User: The target is an RNA-binding S4 domain-containing protein from Tistrella.

Target sequence: MLPTDDLALTAGVDAGRQRLDKWLWCARFYKSRTQAARLCADGLIRLNRMPVTKAAQMVKPGDVLTFSWGNRIRVVQVARLAERRGPAEEARGLYTDLRPVATAAPMLAETAATPA

Starting nanobody, numbered sequentially along the chain: EVQLVESGGRLVRTGGSLRLSCAASGLTSGDFMSSWFRQAPGKEREVVADIFLQDGRAWHADFVKGRFTISRDNAKNTVYLQMNSLKPEDTAVYYCARDSVENGKYDEHWGQGTQVTVSS

Predicted complex (target, then binder):
């Protein structure tokens, strides 16, 4: 028998792209994928400066995301696609925080500002 | 090349008001957001407010909520920070920044800053 039923994650990274709502959830910006999908559909997240209007929006490494998180605007660059929602340390490796001088970040958003 | 010039910083007394301006030139099609940051001596630079240039949607840091308002005038390529109910802890150099993304490349441009001093 073929236990290939984990294709949902790998299919999400096929062709070098992944659903934005899954990526945001795996990167621990939001507590649920449903919440992330709602924000994508509501235009509250920008991909490369343009508001996202679809829950099924795809992202790839190098894309720049701008979004409200807590009480501030976050700007992050996708560093790699997510295989799973791992611990916070693994999640921080999925992106580069392009505005790291914001006020003290929550524990999930502690990021190094040395990508370049 | 984007150039940003802040103006309007000066000495004001506690409880006073002040409006900062950030005039931009050399804009690119990738420009999408402008911001005010501040830095007090010996402290880290911190975001005060952000505004999206296309639709005017804005966010303000909690420590200025209800006192400061960011706004923009796209016809003049100018972004403002209205500062009311000023406190001594608002004393800082205020910087404007402008963010752009084009062809997957993110750039952030900064002005030279304008000093705001709030006296007791």
């Amino acid at each position: 028998m073929l236990p290939t039923d984990d294709l949902a994650l790998t299919a999400g990274v096929d062709a070098g792209r992944q659903r934005l709502d899954k990526w945001l959830w795996c990167a621990r910006f939001y507590k649920s994928r449903t919440q992330a999908a709602r924000l994508c559909a509501d235009g509250l997240i920008r991909l490369n400066r343009m508001p996202v209007t679809k829950a099924a929006q795809m992202v790839k490494p190098g894309d720049v995301l701008t979004f409200s998180w807590g009480n501030r605007i976050r700007v992050v660059q996708v560093a790699r696609l997510a295989e799973r929602r791992g611990p916070a340390e693994e999640a921080r490796g999925l992106y580069t925080d392009l505005r790291p001088v914001a006020t003290a970040a929550p524990m999930l958003a502690e990021t190094a500002a040395t990508p370049a | 090349e984007v150039q940003l010039v802040e103006s309007g910083g000066r000495l004001v007394r506690t409880g006073g008001s002040l409006r900062l301006s950030c005039a931009a030139s050399g804009l690119t099609s990738g420009d999408f957001m402008s911001s005010w940051f501040r830095q007090a001596p010996g402290k880290e630079r911190e975001v005060v407010a952000d505004i999206f240039l296309q639709d005017g949607r804005a966010w303000h840091a909690d420590f200025v909520k209800g006192r400061f308002t960011i706004s923009r005038d796209n016809a003049k390529n100018t972004v403002y920070l209205q500062m009311n109910s000023l406190k001594p802890e608002d004393t800082a150099v205020y910087y404007c920044a402008r963010d752009s993304v084009e062809n997957g490349k993110y750039d952030e441009h900064w002005g030279q800053g304008t000093q705001v001093t709030v006296s007791s």

Reply: Every structure and binding change here is computed by a model, not measured.

User: What does V101Q in the binder's CDR3 do in the first trial?

Reply: V101Q is predicted to bind worse, so the starting design remains the template, the best design so far. Binder V101 rests against target N48 and V64 and makes a backbone hydrogen bond to R49. The variant cannot be placed reliably, but a longer, polar glutamine probably suits this spot less than compact valine.

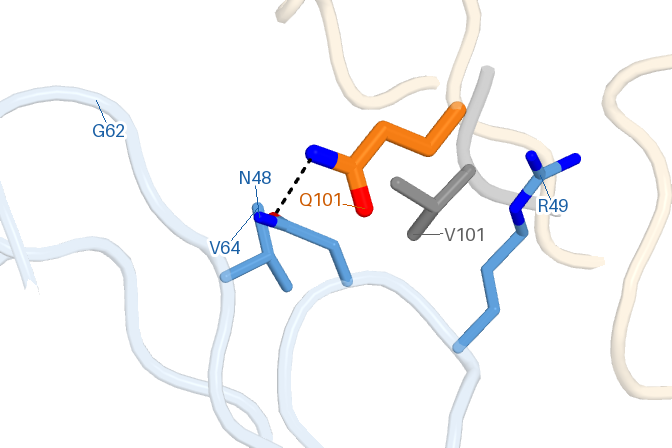
Binder V101Q, with the old side chain gray, the new one orange, and target N48, R49, G62 and V64 blue. Each close-up shows one of several predicted models, with close polar atoms joined by dashes; the text goes by what most predictions agree on, which may be fewer bonds.

User: What about D50N+E108R?

Reply: Predicted binding is weaker. In the template, binder D50 in CDR2 and E108 in CDR3 both form salt bridges with target R99. The variant's pose is uncertain. Neutralizing one acid and reversing the other's charge plausibly disfavors that arginine, though the effects cannot be separated.

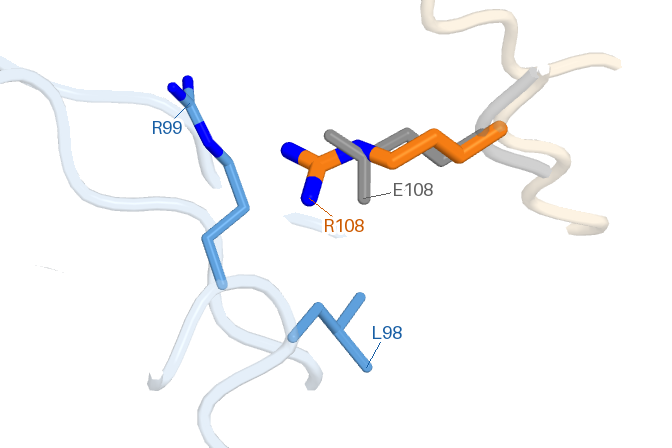
E108R laid onto the template's pose, beside target L98 and R99.

User: How does D99E+E102Q in CDR3 fare?

Reply: This pair is predicted to bind better and becomes the template. Binder residue 99 only grazes target R99, whether aspartate or glutamate. Binder E102 brushes target R49, while Q102 has no lasting contact. These contacts do not explain the gain, and neither mutation can take the credit alone.

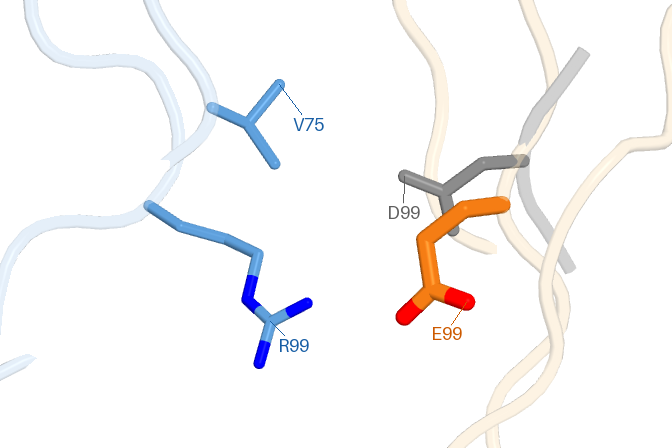
Binder D99E with target V75 and R99.

User: And D31S+S35P in CDR1?

Reply: Predicted binding is much weaker. Binder D31 has no stable partner on the target, and S35 lightly touches target R99. No dependable pose emerges for the variant. Proline removes a backbone hydrogen-bond donor and might distort the nanobody's strand, but this trial does not isolate it.

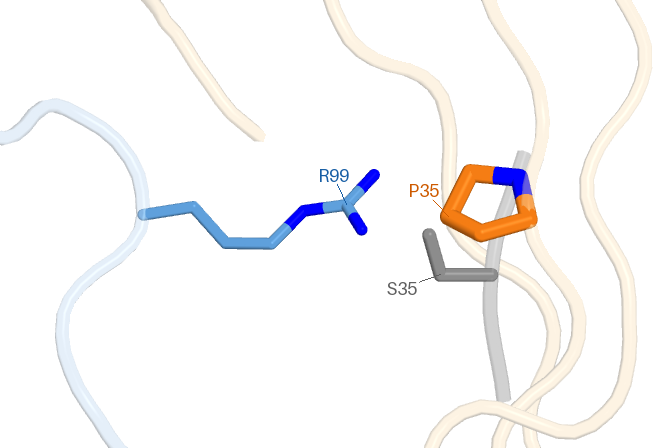
Binder S35P with target R99.

User: What happens with S35Y alone?

Reply: S35Y is predicted to impair binding greatly. A small serine at the edge of target R99 becomes a bulky aromatic residue, and the model cannot settle on an arrangement. Together with the proline variant, this suggests that position 35 needs a small residue that leaves the backbone undisturbed.

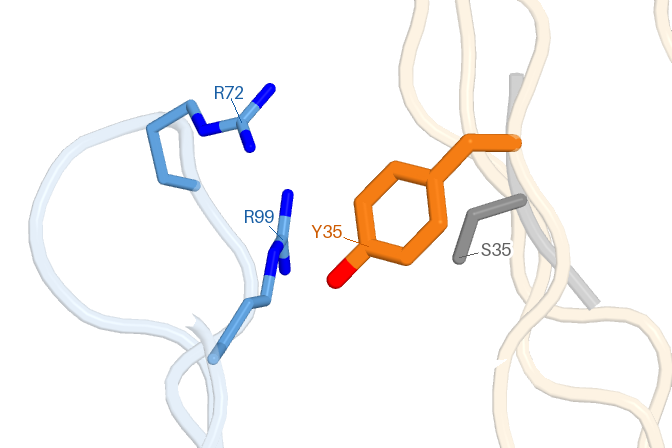
S35Y with target R72 and R99.

User: What does Y106M in CDR3 do?

Reply: It is predicted to bind far worse. Binder Y106 lies against target V75, L98 and R99. Where methionine would sit is unclear, but its narrow, flexible chain probably cannot replace the broad ring over this largely nonpolar patch.

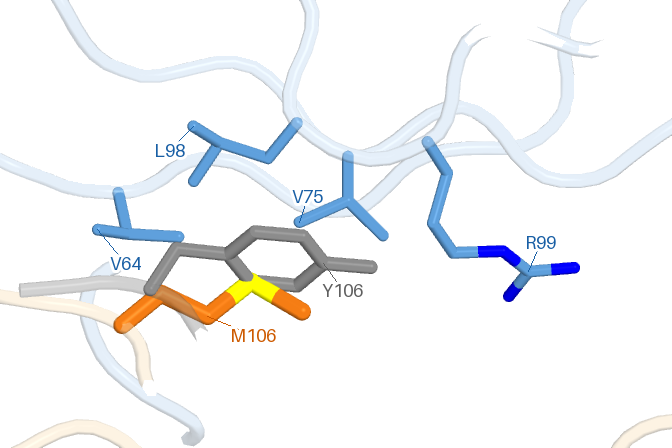
Y106M among target V64, V75, L98 and R99.

User: How about M33L in CDR1?

Reply: M33L is predicted to impair binding. Binder M33 packs against target I73, whereas leucine only skims T66, I73, V75 and R99. Binder Y106 gains contact with target V64, but hydrogen bonds from binder R57 to the target G43 backbone and from the binder G104 backbone to target Q77 disappear. Unbranched methionine seems to fit here better than branched leucine.

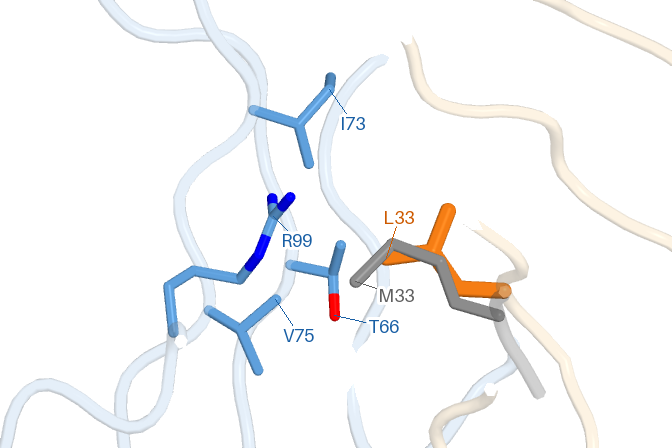
M33L with target T66, I73, V75 and R99.

User: What is the result for D55V in CDR2?

Reply: Predicted binding is far weaker. Binder D55 forms a salt bridge with target R46, which uncharged valine cannot do. The variant has no trustworthy pose, so the lost charge pairing is a likely cause only.

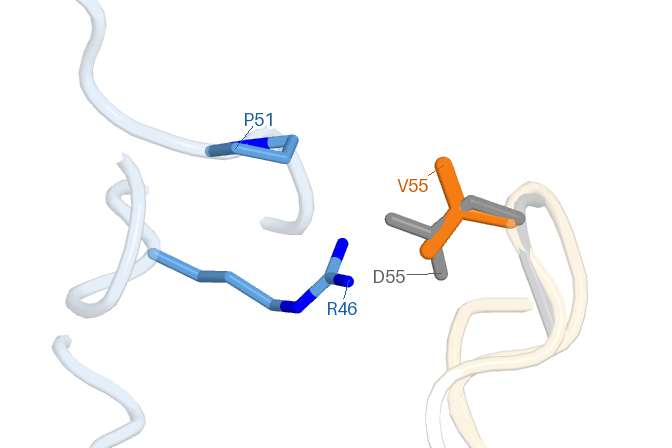
D55V laid onto the template's pose, near target R46 and P51.

User: And combining D31S+M33L?

Reply: The combination is predicted to bind worse. Binder position 31 has no persistent target contact with either residue. L33 again trades firm packing on target I73 for glancing contacts with I73, V75 and R99. The result resembles M33L alone, so D31S offers no evident rescue.

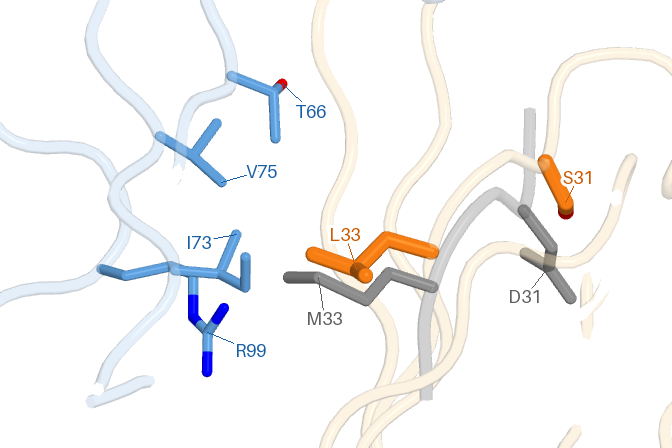
D31S+M33L with target T66, I73, V75 and R99.

User: What comes of D55W+E108Y?

Reply: It is predicted to bind much worse. Aromatic rings replace binder D55, the partner of target R46, and E108, which only brushes target R99 in this template. Their placement is unresolved. Losing the R46 salt bridge would fit with D55V, although E108Y may also contribute.

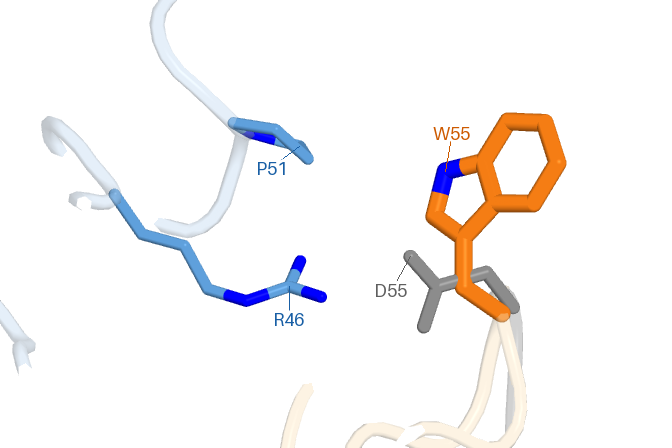
D55W laid onto the template's pose, near target R46 and P51.

User: How does D50L+G104L do?

Reply: This pair is predicted to impair binding severely. Binder D50 contacts target I73 and pairs with R99, while the backbone of G104 in CDR3 hydrogen-bonds to target Q77. The new contacts are uncertain. Leucine removes the charge at 50 and may restrict the loop at 104, and either could matter.

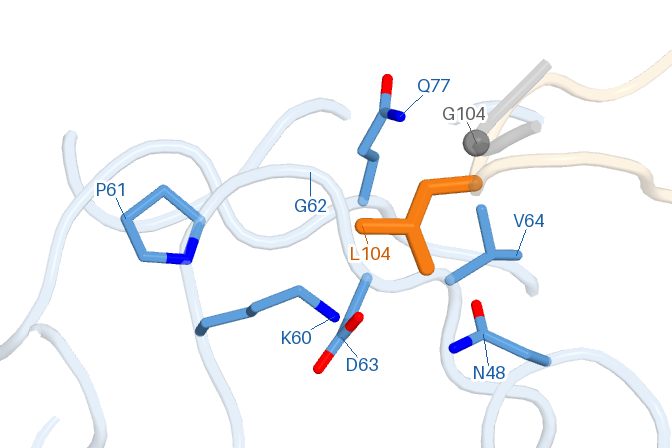
G104L laid onto the template's pose, with target G62, D63, Q77 and their neighbors.

User: What about E108I?

Reply: E108I is predicted to bind far better and joins the template. Where glutamate hardly reaches target R99, isoleucine sits against target P100. The pose shifts, bringing binder framework residue W110 onto P100 too and letting binder S35 hydrogen-bond to target R99. Proline's nonpolar ring is a natural partner for isoleucine, and that packing may help seat the surrounding residues.

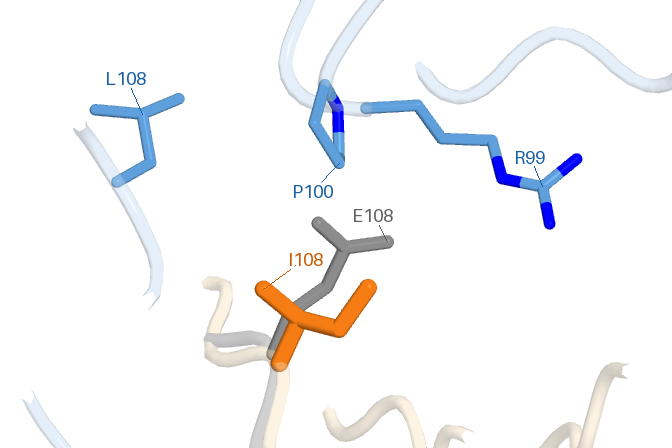
Binder E108I with target R99, P100 and L108.

User: What does E99L do on that template?

Reply: Predicted binding is weaker. Binder E99 now forms a salt bridge with target R99, whereas leucine merely grazes target V75. The binder moves, its I108 and W110 leave target P100, and its V101 stops packing against target R49. The salt bridge appears to help hold the wider interface in place.

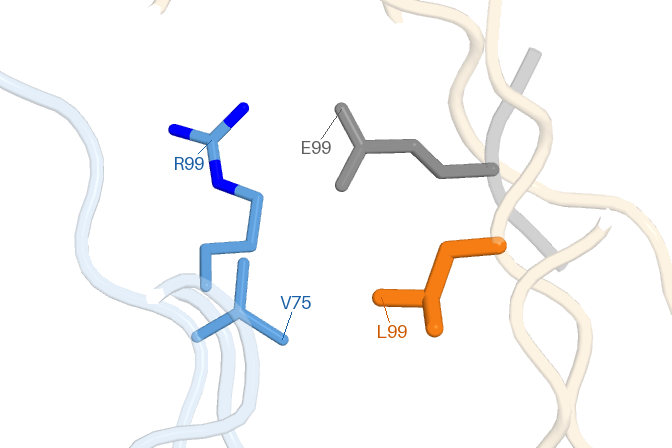
Binder E99L with target V75 and R99.

User: And I108S?

Reply: I108S is predicted to bind worse. Serine keeps no regular target contact, so isoleucine's packing on target P100 is gone. As the pose changes, binder W110 also loses P100, and binder E99 loses its bridge to target R99. This suggests that the benefit of I108 involves its nonpolar bulk, beyond simply removing a charge.

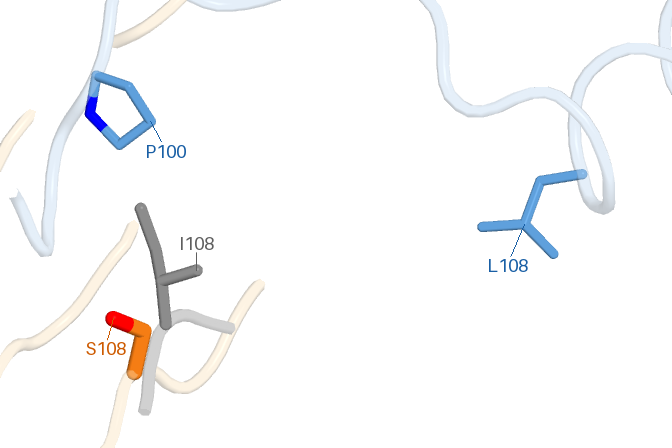
Binder I108S with target P100 and L108.

User: How does E99W fare?

Reply: It is predicted to impair binding sharply. Tryptophan lies against target V75 and R99 but cannot make glutamate's salt bridge. The shifted binder loses the V101 backbone hydrogen bond to target R49, Y106 packing on target V75, and I108 packing on target P100. The ring's own contacts apparently cannot repay the lost charge and displaced neighbors.

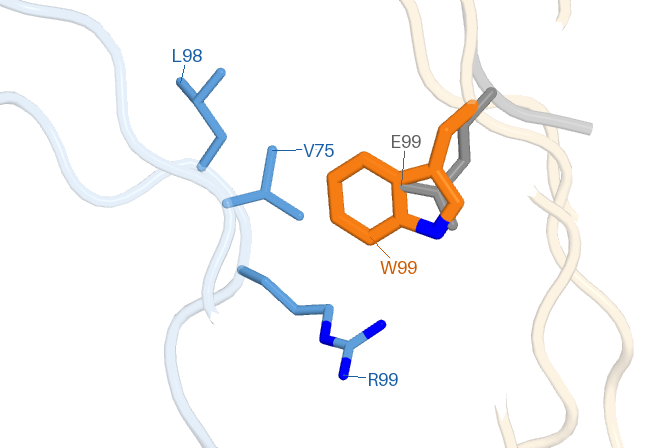
Binder E99W with target V75, L98 and R99.

User: What happens with G104Q?

Reply: Predicted binding is stronger, and G104Q is carried into the template. Glutamine keeps the backbone hydrogen bond to target Q77, settles against G62 and D63, and hydrogen-bonds to D63. The pose adjusts, costing binder V101 its packing on target R49. The amide side chain probably helps by reaching a polar partner that glycine cannot.

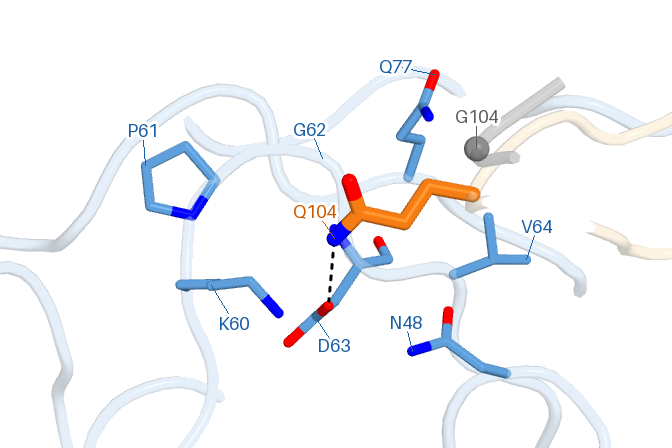
G104Q with target G62, D63, Q77 and their neighbors.

User: What about M33L+E99L?

Reply: Together they are predicted to bind far worse. Binder M33's packing on target I73 and E99's salt bridge to target R99 both give way to faint contacts. A new hydrogen bond from binder Q54 to target R46 does not compensate. Each mutation is unfavorable alone on an earlier template, so both probably contribute.

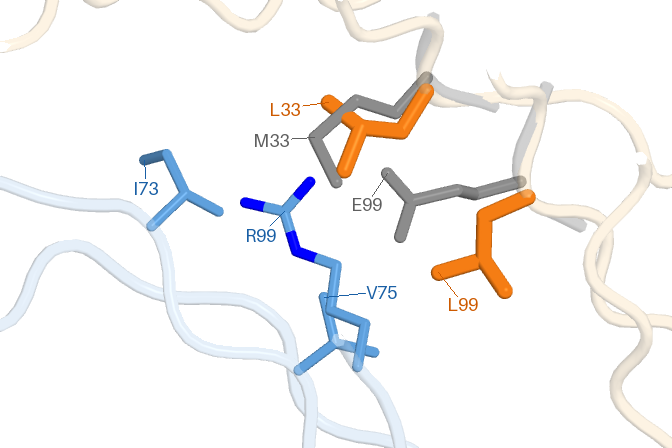
M33L+E99L, with the old binder laid onto the new pose, near target I73, V75 and R99.

User: And D50E+Q104Y?

Reply: Predicted binding is much weaker. Binder E50 keeps the contacts with target I73 and R99 and adds a hydrogen bond to the I73 backbone. Binder Y104 retains target G62 and Q77 but exchanges D63 for packing on N48 and K60 and a hydrogen bond to K60. Binder S35 loses its hydrogen bond to target R99. With contacts both gained and lost, the size of the drop is not readily explained or assigned to either mutation.

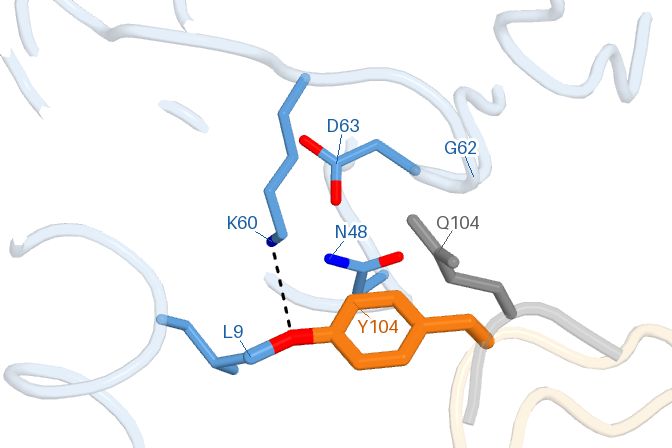
Q104Y, with the old binder laid onto the new pose, near target N48, K60, G62 and D63.

User: Which design ranks highest overall?

Reply: The template carrying D99E+E102Q+G104Q+E108I. It is predicted to bind far better than the start, and its interface is modelled with confidence.

Its sequence: EVQLVESGGRLVRTGGSLRLSCAASGLTSGDFMSSWFRQAPGKEREVVADIFLQDGRAWHADFVKGRFTISRDNAKNTVYLQMNSLKPEDTAVYYCARESVQNQKYDIHWGQGTQVTVSS

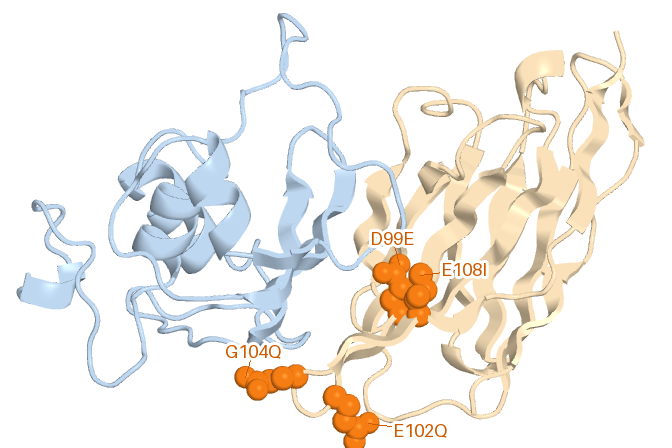
The whole final complex, with the target pale blue, the binder pale orange, and side chains that differ from the start as orange spheres.

User: What does this target want from a binder?

Reply: The predictions favor acids facing its arginines: binder D50 and E99 at target R99, and binder D55 at target R46. They also favor hydrogen bonds from a small S35 to target R99 and from Q104 to target D63 and Q77.

Around these, they favor well-fitted nonpolar side chains: M33 on target I73, V101 on target N48 and V64, aromatic Y106 on target V75 and L98, and I108 with W110 on target P100. Binder F32, F52 and W59 add aromatic packing around target T66 and I73, and binder F37 meets target V101, though no trial varies them.

The predictions argue against removing those acids, putting a bulky ring at binder position 35 or 99, using leucine at 33 or methionine at 106, and placing polar residues at 101 or 108. Proline at 35 and leucine or tyrosine at 104 are also suspect, though seen only in pairs. A new contact seems most useful when the salt bridges and the main packing around it survive.